Designing an antibody Fv against LSm6

The binder covers a patch of the U6 snRNA-associated Sm-like protein LSm6 made up of a short helix, neighbouring strands and adjoining loops. This surface mixes hydrophobic side chains with exposed backbone and several acidic groups.

Target sequence: MSEAESLDRIDPSKFLGGIIGSSVKVKLHNGVEYQGDLQTIDGYMNVALENGKEVIDNKVTKHYGDVFLRGNNVLYISEN

Starting design: VH: EVTLKESGPALVKPTQTLTLTCTFSGFSLSDKGNTVGWIRQPPGKALEWLANIYYRDFKVYNPSLKNRLTISKDTSKNQVVLTMTNMDPVDTATYYCARLYLYYFDVWGQGTMVTVSS VL: DIQMTQSPSSLSASVGDRVTITCLASEDIYGWLAWYQQKPGKAPKLLIYAASNLYSGVPSRFSGSGSGTDYTLTISSLQPEDFATYYCQQNAGFTFTFGGGTKVEIK

Co-folded model of the target and the binder:
């Protein structure tokens, strides 16, 4: 394990802060995915996206503007 | 160098609306990870967080005050404006604006004292 | 709504003393906690972020620890410039909460 990976696991706010403003994928427990620009995220995984879109089976099914996702529905977040 | 400065009236009458302006330099609210927040402190009392406005206009308010607060920004002027309605003597405090970089208030303005009295 | 209970509200100490200040959160904040120092008539300054990380320029005599709901700021050897009021602040949720503060005074 690299030193950088160890530091990221110790400070999750640094990891989450580092992806603010990035294009991200947010996967929900129900299998639905949202893609958009990460405006901010809190320690409970509540997510605010800009230019958000709903993606199902790798196809965009809806376009939103601002999207708010409740953290208890979030399975994971990753950069595109 | 990052700086912030609060401006507004030093004296407000009860029931009036307070408007405070935060003018900052050394960063832009267009830059990811930069947020401006407002915090107040009654004389001799604890800090109380009021509101944040994020770099792309997401806004969060203190739940106990949300019906009285409005935060807005003018990115071209490097300004954030806080409005608080229905002022009361208990709202007498020093009001600070501060940069929230990623998740922490790392640079604060000097504060402006606002007195609410007849 | 996460409440922060800070203790003690004040303490008296001598230069060289070890000082410990405690914050209790009303629910788990997963280390999402900052410590600020405020001297009279001045704005607060950030000391510790993410519970245990020193902010740039902060002397190493300051340390933060804790997890879950229980967090501690320690000053290992109090210096004259450390007489101030200290605040904890949770930022685990989008809405932030400060503790009530701890005033550290000269004995």
């Amino acid at each position: 394990m690299s030193e950088a990976e160890s530091l990221d696991r110790i400070d999750p706010s640094k990891f989450l802060g580092g992806i603010i403003g990035s294009s991200v994928k947010v996967k929900l427990h129900n299998g639905v995915e949202y893609q958009g620009d990460l405006q901010t995220i809190d320690g409970y995984m509540n997510v605010a996206l800009e230019n958000g879109k709903e993606v199902i089976d790798n196809k965009v099914t809806k376009h939103y503007g601002d999207v708010f996702l409740r953290g208890n529905n979030v399975l994971y977040i990753s950069e595109n | 160098e990052v700086t912030l400065k609060e401006s507004g009236p030093a004296l407000v009458k009860p029931t009036q609306t307070l408007t405070l302006t935060c003018t900052f330099s050394g960063f832009s609210l267009s830059d990811k990870g930069n947020t401006v927040g407002w915090i107040r402190q009654p004389p001799g009392k604890a800090l109380e967080w009021l509101a944040n406005i994020y770099y792309r206009d997401f806004k969060v308010y203190n739940p106990s005050l949300k019906n009285r607060l409005t935060i807005s920004k003018d990115t071209s002027k490097n300004q954030v404006v806080l409005t608080m309605t229905n002022m009361d003597p208990v709202d007498t405090a020093t009001y600070y604006c501060a940069r929230l970089y990623l998740y922490y208030f790392d640079v604060w303005g000097q504060g402006t004292m606002v007195t609410v009295s007849s | 709504d996460i409440q922060m209970t800070q203790s003690p509200s004040s303490l008296s100490a001598s230069v060289g003393d070890r000082v410990t200040i405690t914050c209790l959160a009303s629910e788990d904040i997963y280390g999402w906690l900052a410590w600020y120092q405020q001297k009279p008539g001045k704005a607060p300054k950030l000391l510790i972020y993410a519970a245990s990380n020193l902010y740039s320029g902060v002397p190493s005599r300051f340390s933060g620890s804790g997890s879950g709901t229980d967090y501690t700021l320690t000053i290992s050897s109090l210096q004259p410039e450390d007489f101030a009021t200290y605040y904890c602040q949770q930022n685990a949720g989008f809405t932030f909460t400060f503790g009530g503060g701890t005033k550290v005074e000269i004995k």

Nothing here rests on measurement: all structures and outcomes are predicted. Numbering is sequential along each chain, not by an antibody scheme. Binder residues are labelled heavy or light, and all others belong to the target. Each step mutates the working design, the best so far, and is compared with it.

Step 1. Light Phe94→Leu: probably a wash for binding. In CDR-L3, the phenylalanine lies against target Thr40, Ile41, Asp42, Asn46 and Phe68. Leucine keeps the backbone hydrogen bond to Asp42 but reaches only Asp42 and Phe68, while light Tyr49 picks up target Lys14. A smaller hydrophobic group seems adequate, but it offers no advantage and is not kept.

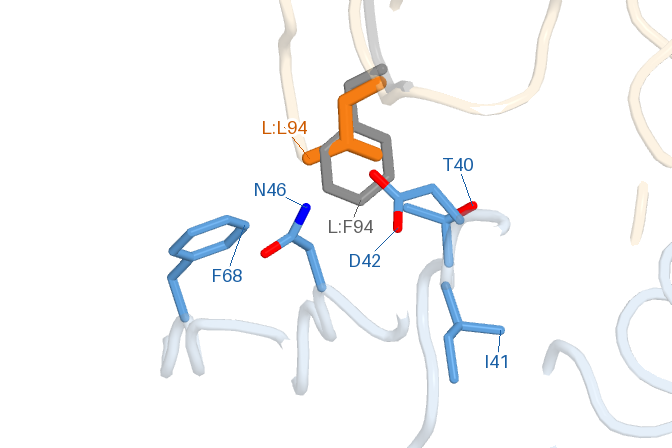
Light Phe94→Leu, with the old side chain gray, the new one orange, and target Thr40, Ile41, Asp42, Asn46 and Phe68 blue. Dashes in these pictures mark polar contacts in a single prediction; a bond that most other predictions lack is treated as absent in the text.

Step 2. Once heavy Tyr54→Leu/Tyr103→Phe is in place, the binder is predicted to hold the target about as before. Heavy position 54, in CDR-H2, touches Thr40 either way. In CDR-H3, phenylalanine lacks the hydroxyl to bond with the Ile41 backbone, but retains the packing on Ser13, Leu16, Ile20 and Ile41 and adds Gly17. Backbone bonds to Gln39 and Asp42 disappear elsewhere. Hydrophobic contact may offset these losses, and the working design stands.

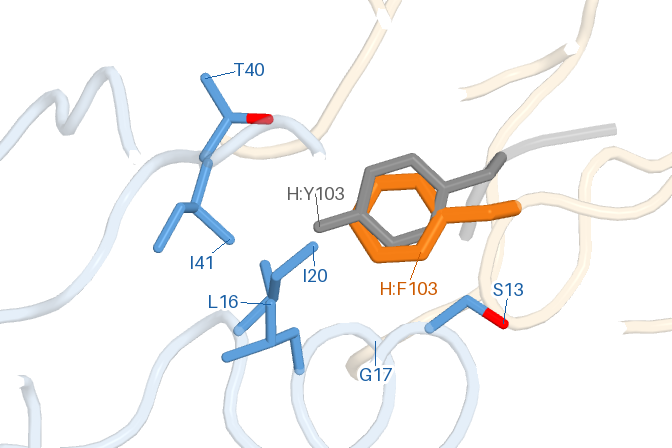
Heavy Tyr103→Phe beside target Ser13, Leu16, Gly17, Ile20 and Ile41.

Step 3. For heavy Tyr55→Asp/Tyr104→Phe, predicted affinity goes down. Heavy Tyr55, in CDR-H2, covers Ile20, Gly21 and Gln39 and hydrogen-bonds to the backbone of Gly21 and Leu38, whereas heavy Tyr104, in CDR-H3, only grazes Ser13. The mutant cannot be placed reliably on the target. Swapping a well-packed ring for a short, charged group is the likelier cause, though neither mutation is tested alone. Both are dropped.

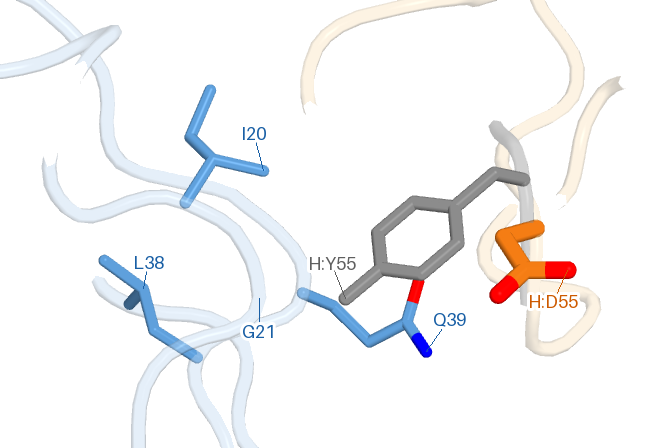
Heavy Tyr55→Asp with target Ile20, Gly21, Leu38 and Gln39.

Step 4. Consider heavy Tyr103→Asp/light Gly93→Val. Relative to the working design, expected affinity is lowered. The tyrosine sits among Ser13, Leu16, Ile20 and Ile41, and the CDR-L3 glycine skims Asp42 and Tyr44. The mutant's position is too uncertain to assign new contacts. A carboxylate plausibly suits the tyrosine's largely hydrophobic site poorly, although valine's bulk could contribute. The pair is discarded.

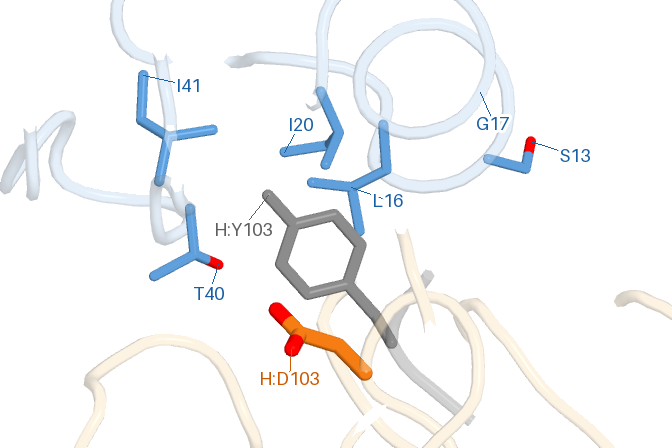
Heavy Tyr103→Asp among target Ser13, Leu16, Ile20 and Ile41.

Step 5. Light Trp32→Phe: a probable improvement in binding. This CDR-L1 tryptophan meets Pro12, Ser13 and Leu16 on the helix, along with Gly43. Phenylalanine retains all but Leu16. Elsewhere, target Gln39 gains packing from heavy Tyr54 and a backbone hydrogen bond from heavy Arg56. The smaller ring may let the whole Fv settle more comfortably. The mutation is carried forward.

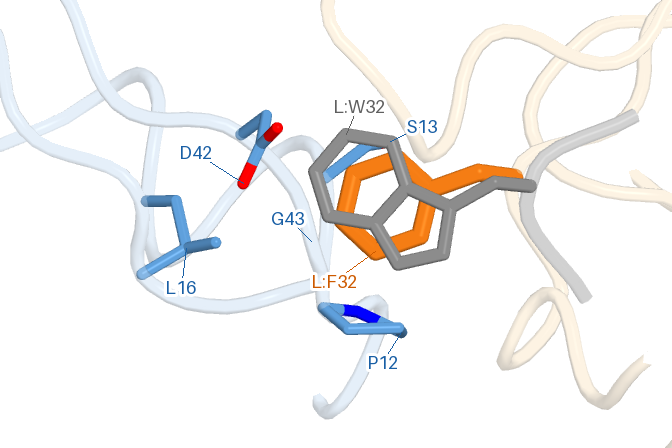
Light Trp32→Phe beside target Pro12, Ser13, Leu16 and Gly43.

Step 6. With heavy Tyr55→Trp in place, the binder is predicted to grip more tightly. In the current working design, the tyrosine bonds to the Leu38 backbone and rests only on Gln39. Tryptophan spans Ile20, Gly21 and Gln39 and bonds to the Gln39 backbone instead. The broad indole presumably covers this patch better while still offering a hydrogen-bond donor. It joins the working design.

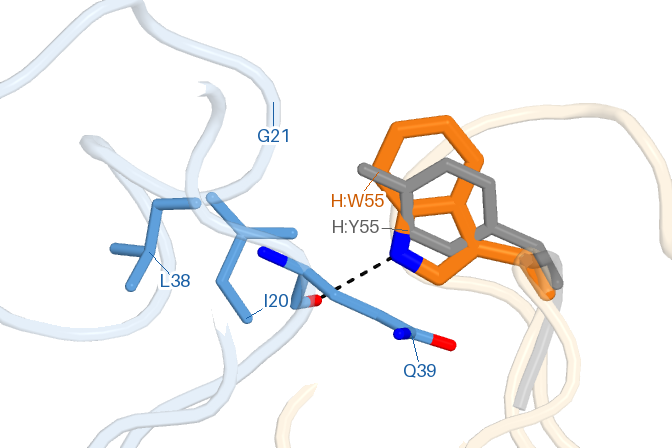
Heavy Tyr55→Trp with target Ile20, Gly21, Leu38 and Gln39.

Step 7. For light Ala92→Lys, computed affinity is essentially flat. This CDR-L3 position keeps its backbone-to-backbone bond with Gly43 and its contact with Tyr44, and lysine adds packing on Gly43. Target Tyr44 gains a hydrogen bond from light Glu27 but loses its contacts with light Asp28 and light Tyr30. The exchange appears even, and alanine stays.

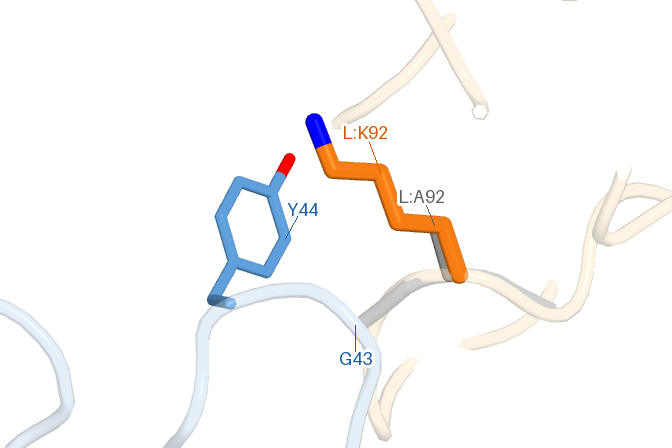
Light Ala92→Lys next to target Gly43 and Tyr44.

Step 8. Consider heavy Asp57→Gly/light Gly31→Leu. Predicted affinity rises above that of the working design. Heavy position 57, in CDR-H2, makes the same backbone bond to Gln39 before and after. In CDR-L1, leucine reaches Ile10 and Pro12, where glycine had no stable contact. The added hydrophobic contact could explain the gain, but so could removing a negative charge near an acidic surface. Both mutations are kept.

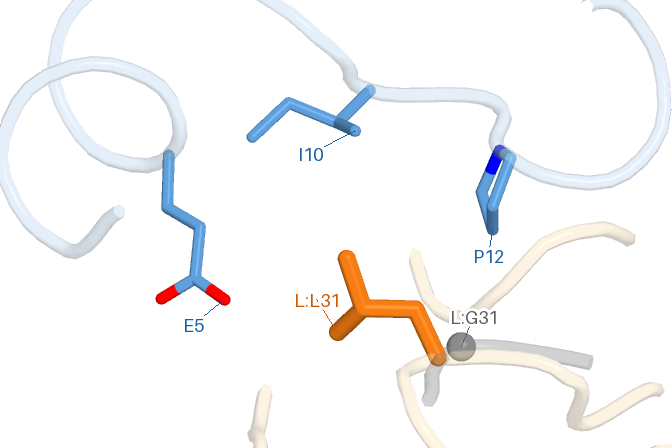
Light Gly31→Leu with target Glu5, Ile10 and Pro12.

Step 9. Light Tyr30→Ile/Gly93→Ser: a predicted gain in binding. The CDR-L1 tyrosine touches only Tyr44, while isoleucine fits against both Gly43 and Tyr44. Serine turns glycine's glancing approach to Tyr44 into packing, although light Ala50 loses target Asp11. Together the mutations seem to enclose the Tyr44 loop more closely, and both go forward.

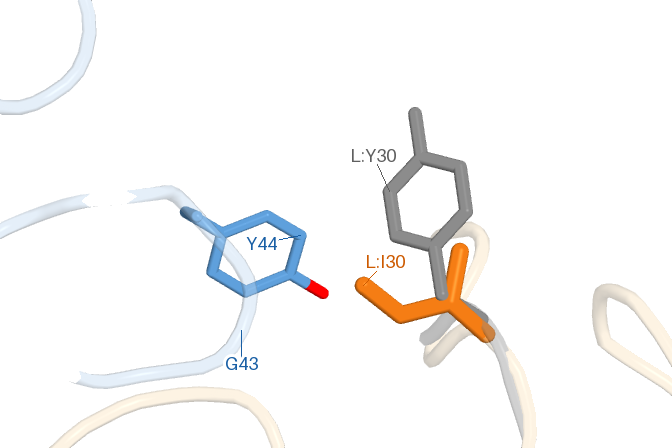
Light Tyr30→Ile beside target Gly43 and Tyr44.

Step 10. Once heavy Gly33→Leu/light Asn53→Ser is introduced, the binder is expected to bind much as before. Heavy position 33, in CDR-H1, goes from brushing Ile20 to brushing Gly17, and light position 53, in CDR-L2, loses its faint contact with Asp11. Heavy Lys32 gains a bond to the Ile20 backbone without evident benefit. Both mutated sites look peripheral, and neither change is retained.

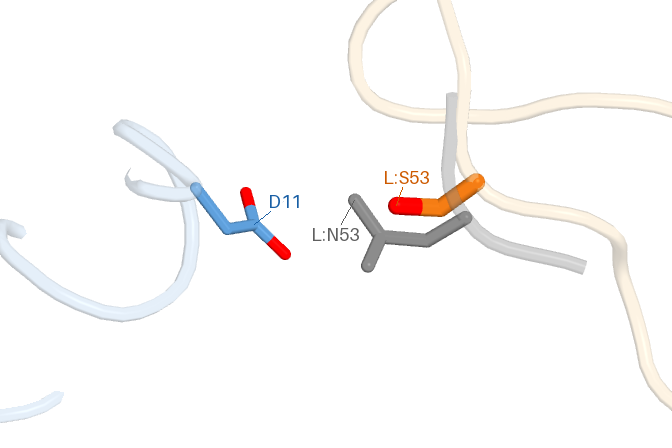
Light Asn53→Ser near target Asp11.

Step 11. For light Ile29→Val/Phe32→Leu, modelled affinity stays about level. Light position 29, in CDR-L1, hardly meets Tyr44 with either residue. Light Phe32 by now contacts Pro12, Ser13, Leu16 and Gly43, of which leucine keeps Pro12 and Ser13. This suggests that a moderately sized hydrophobic group matters more here than aromaticity. The working design is unchanged.

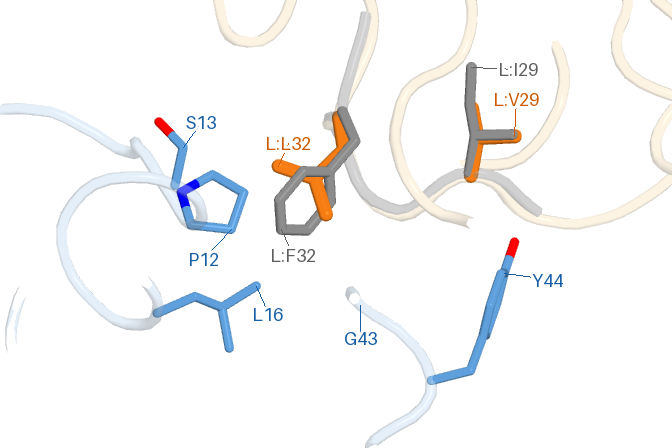
Light Ile29→Val/Phe32→Leu with target Pro12, Ser13, Leu16, Gly43 and Tyr44.

Step 12. Consider heavy Arg56→Tyr/Leu102→His. Predicted affinity falls sharply. The CDR-H2 arginine forms a salt bridge with Glu50; tyrosine still contacts Gln39 and Glu50 but offers no positive charge. In CDR-H3, histidine keeps leucine's contact with Gly17 and adds a bond to its backbone. Elsewhere, packing is gained on Gly21 and Ile41, and heavy Tyr54 leaves Gln39. Lost charge complementarity may be responsible, as may burying a polar histidine. Both mutations are rejected.

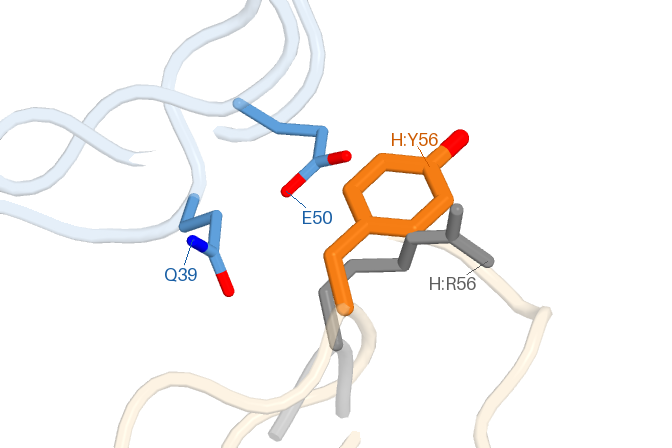
Heavy Arg56→Tyr beside target Gln39 and Glu50.

Step 13. Heavy Arg56→Tyr/Tyr103→Ile: a large predicted impairment of binding. Heavy position 56 loses both the salt bridge and its backbone bond to Gln39. Isoleucine still touches Ser13 and Leu16 but cannot replace the hydroxyl's bond to Ile41. Other contacts with Ile20 and Ser13 also vanish. Two steep losses sharing heavy Arg56→Tyr cast suspicion on it, though neither isolates it. This pair is also set aside.

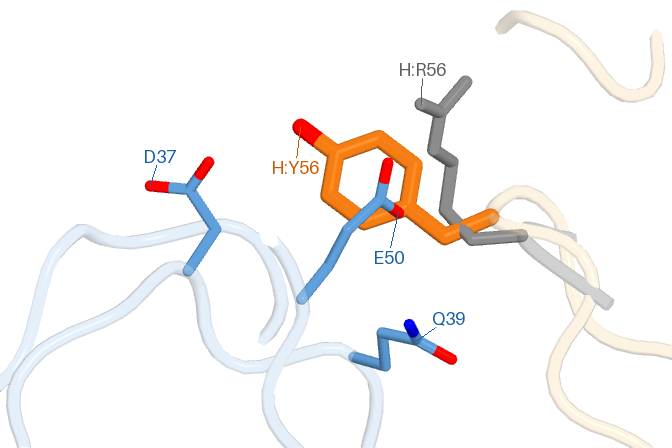
Heavy Arg56→Tyr with target Asp37, Gln39 and Glu50.

Step 14. With heavy Phe58→Thr in place, the binder is predicted to bind more loosely. This CDR-H2 ring lies across Gln39, Thr40, Ala48 and Phe68 on the strands. Threonine keeps the backbone bond to Gln39 and adds another hydrogen bond to that residue, but gives up the packing. A polar contact apparently cannot repay so much lost hydrophobic surface, so phenylalanine remains.

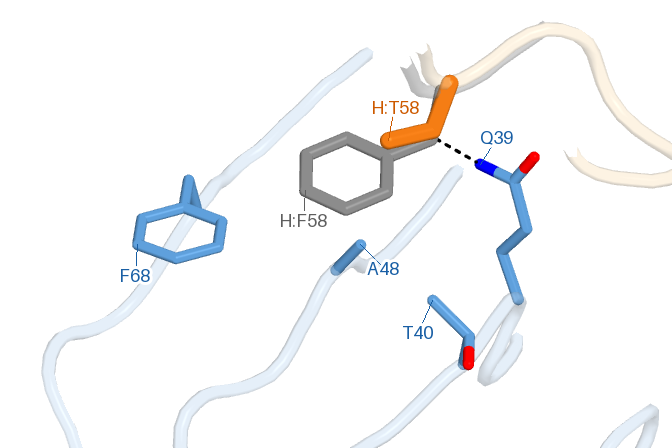
Heavy Phe58→Thr with target Gln39, Thr40, Ala48 and Phe68.

Step 15. For heavy Gly33→Lys, expected affinity hardly moves. A marginal contact with Ile20 becomes a marginal contact with Gly17, as it did with leucine. The lysine finds no acidic partner, which may be why its charge brings nothing. Glycine stays.

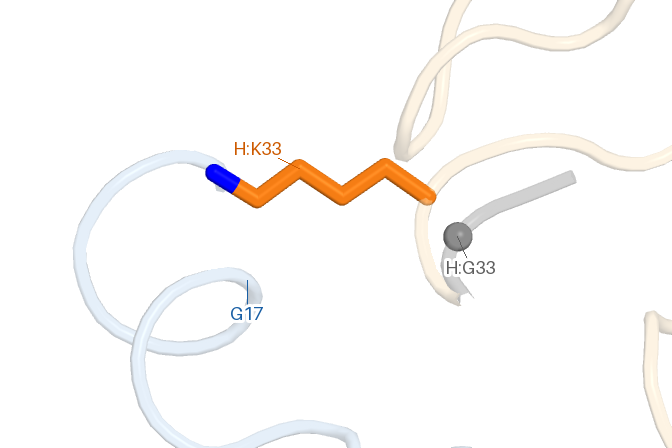
Heavy Gly33→Lys near target Gly17.

Step 16. Consider light Ile29→Met. Computed affinity is neither clearly raised nor lowered. Both side chains only skim Tyr44, and light Ala50 regains Asp11 to no apparent effect. As with valine, this position seems tolerant of hydrophobic swaps. The mutation is not kept.

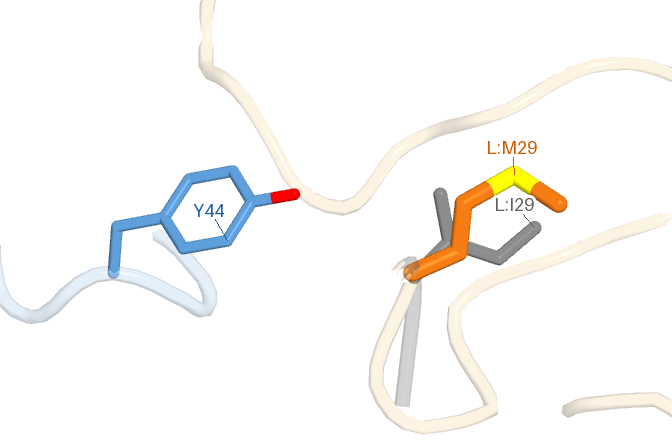
Light Ile29→Met near target Tyr44.

Step 17. Heavy Arg56→Lys/Tyr104→Asp: predicted to be a wash. Lysine keeps the backbone bond to Gln39 and the packing on Gln39 and Glu50, but forms no salt bridge. Aspartate gives up the hydrogen bond and packing that heavy Tyr104 now makes with Ser13. A positive charge near Glu50 may therefore suffice without a direct bridge, and this Ser13 contact looks dispensable. The working design stands.

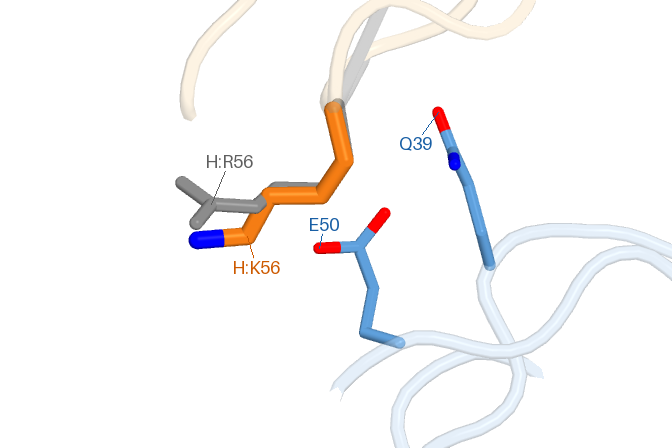
Heavy Arg56→Lys beside target Gln39 and Glu50.

The best design overall is the one reached in step 9, carrying heavy Tyr55→Trp/Asp57→Gly and light Tyr30→Ile/Gly31→Leu/Trp32→Phe/Gly93→Ser. It is predicted to bind far better than the starting design, and its interface is modelled with confidence.

Final design: VH: EVTLKESGPALVKPTQTLTLTCTFSGFSLSDKGNTVGWIRQPPGKALEWLANIYWRGFKVYNPSLKNRLTISKDTSKNQVVLTMTNMDPVDTATYYCARLYLYYFDVWGQGTMVTVSS VL: DIQMTQSPSSLSASVGDRVTITCLASEDIILFLAWYQQKPGKAPKLLIYAASNLYSGVPSRFSGSGSGTDYTLTISSLQPEDFATYYCQQNASFTFTFGGGTKVEIK

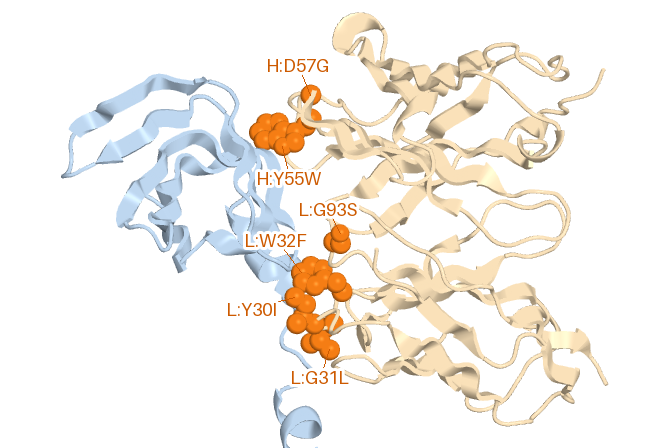
The final complex, with the target pale blue, the binder pale orange and side chains that differ from the start as orange spheres.

What does this target want from a binder? Along the strands, the predictions favor a CDR-H2 that hydrogen-bonds to Gln39 through its backbone and presents large rings: tryptophan at heavy 55 over Ile20 and Gly21, and phenylalanine at heavy 58 over Thr40, Ala48 and Phe68. Paired mutations suggest, less firmly, a positive residue at heavy 56 near Glu50 and an aromatic one at heavy 103 against the helix.

On the light chain, the predictions favor a hydrophobic side chain smaller than tryptophan at light 32. Light Ile30 and light Ser93 around Tyr44 are favored as a pair, as is light Leu31 near Pro12 together with heavy Gly57. Light 94 accepts phenylalanine or leucine, while the swaps at heavy 33 and light 29, 53 and 92 offer little. The changes to avoid are a small polar residue at heavy 58 and, judging from the pairs, aspartate at heavy 55 or 103 and tyrosine in place of the positive charge at heavy 56.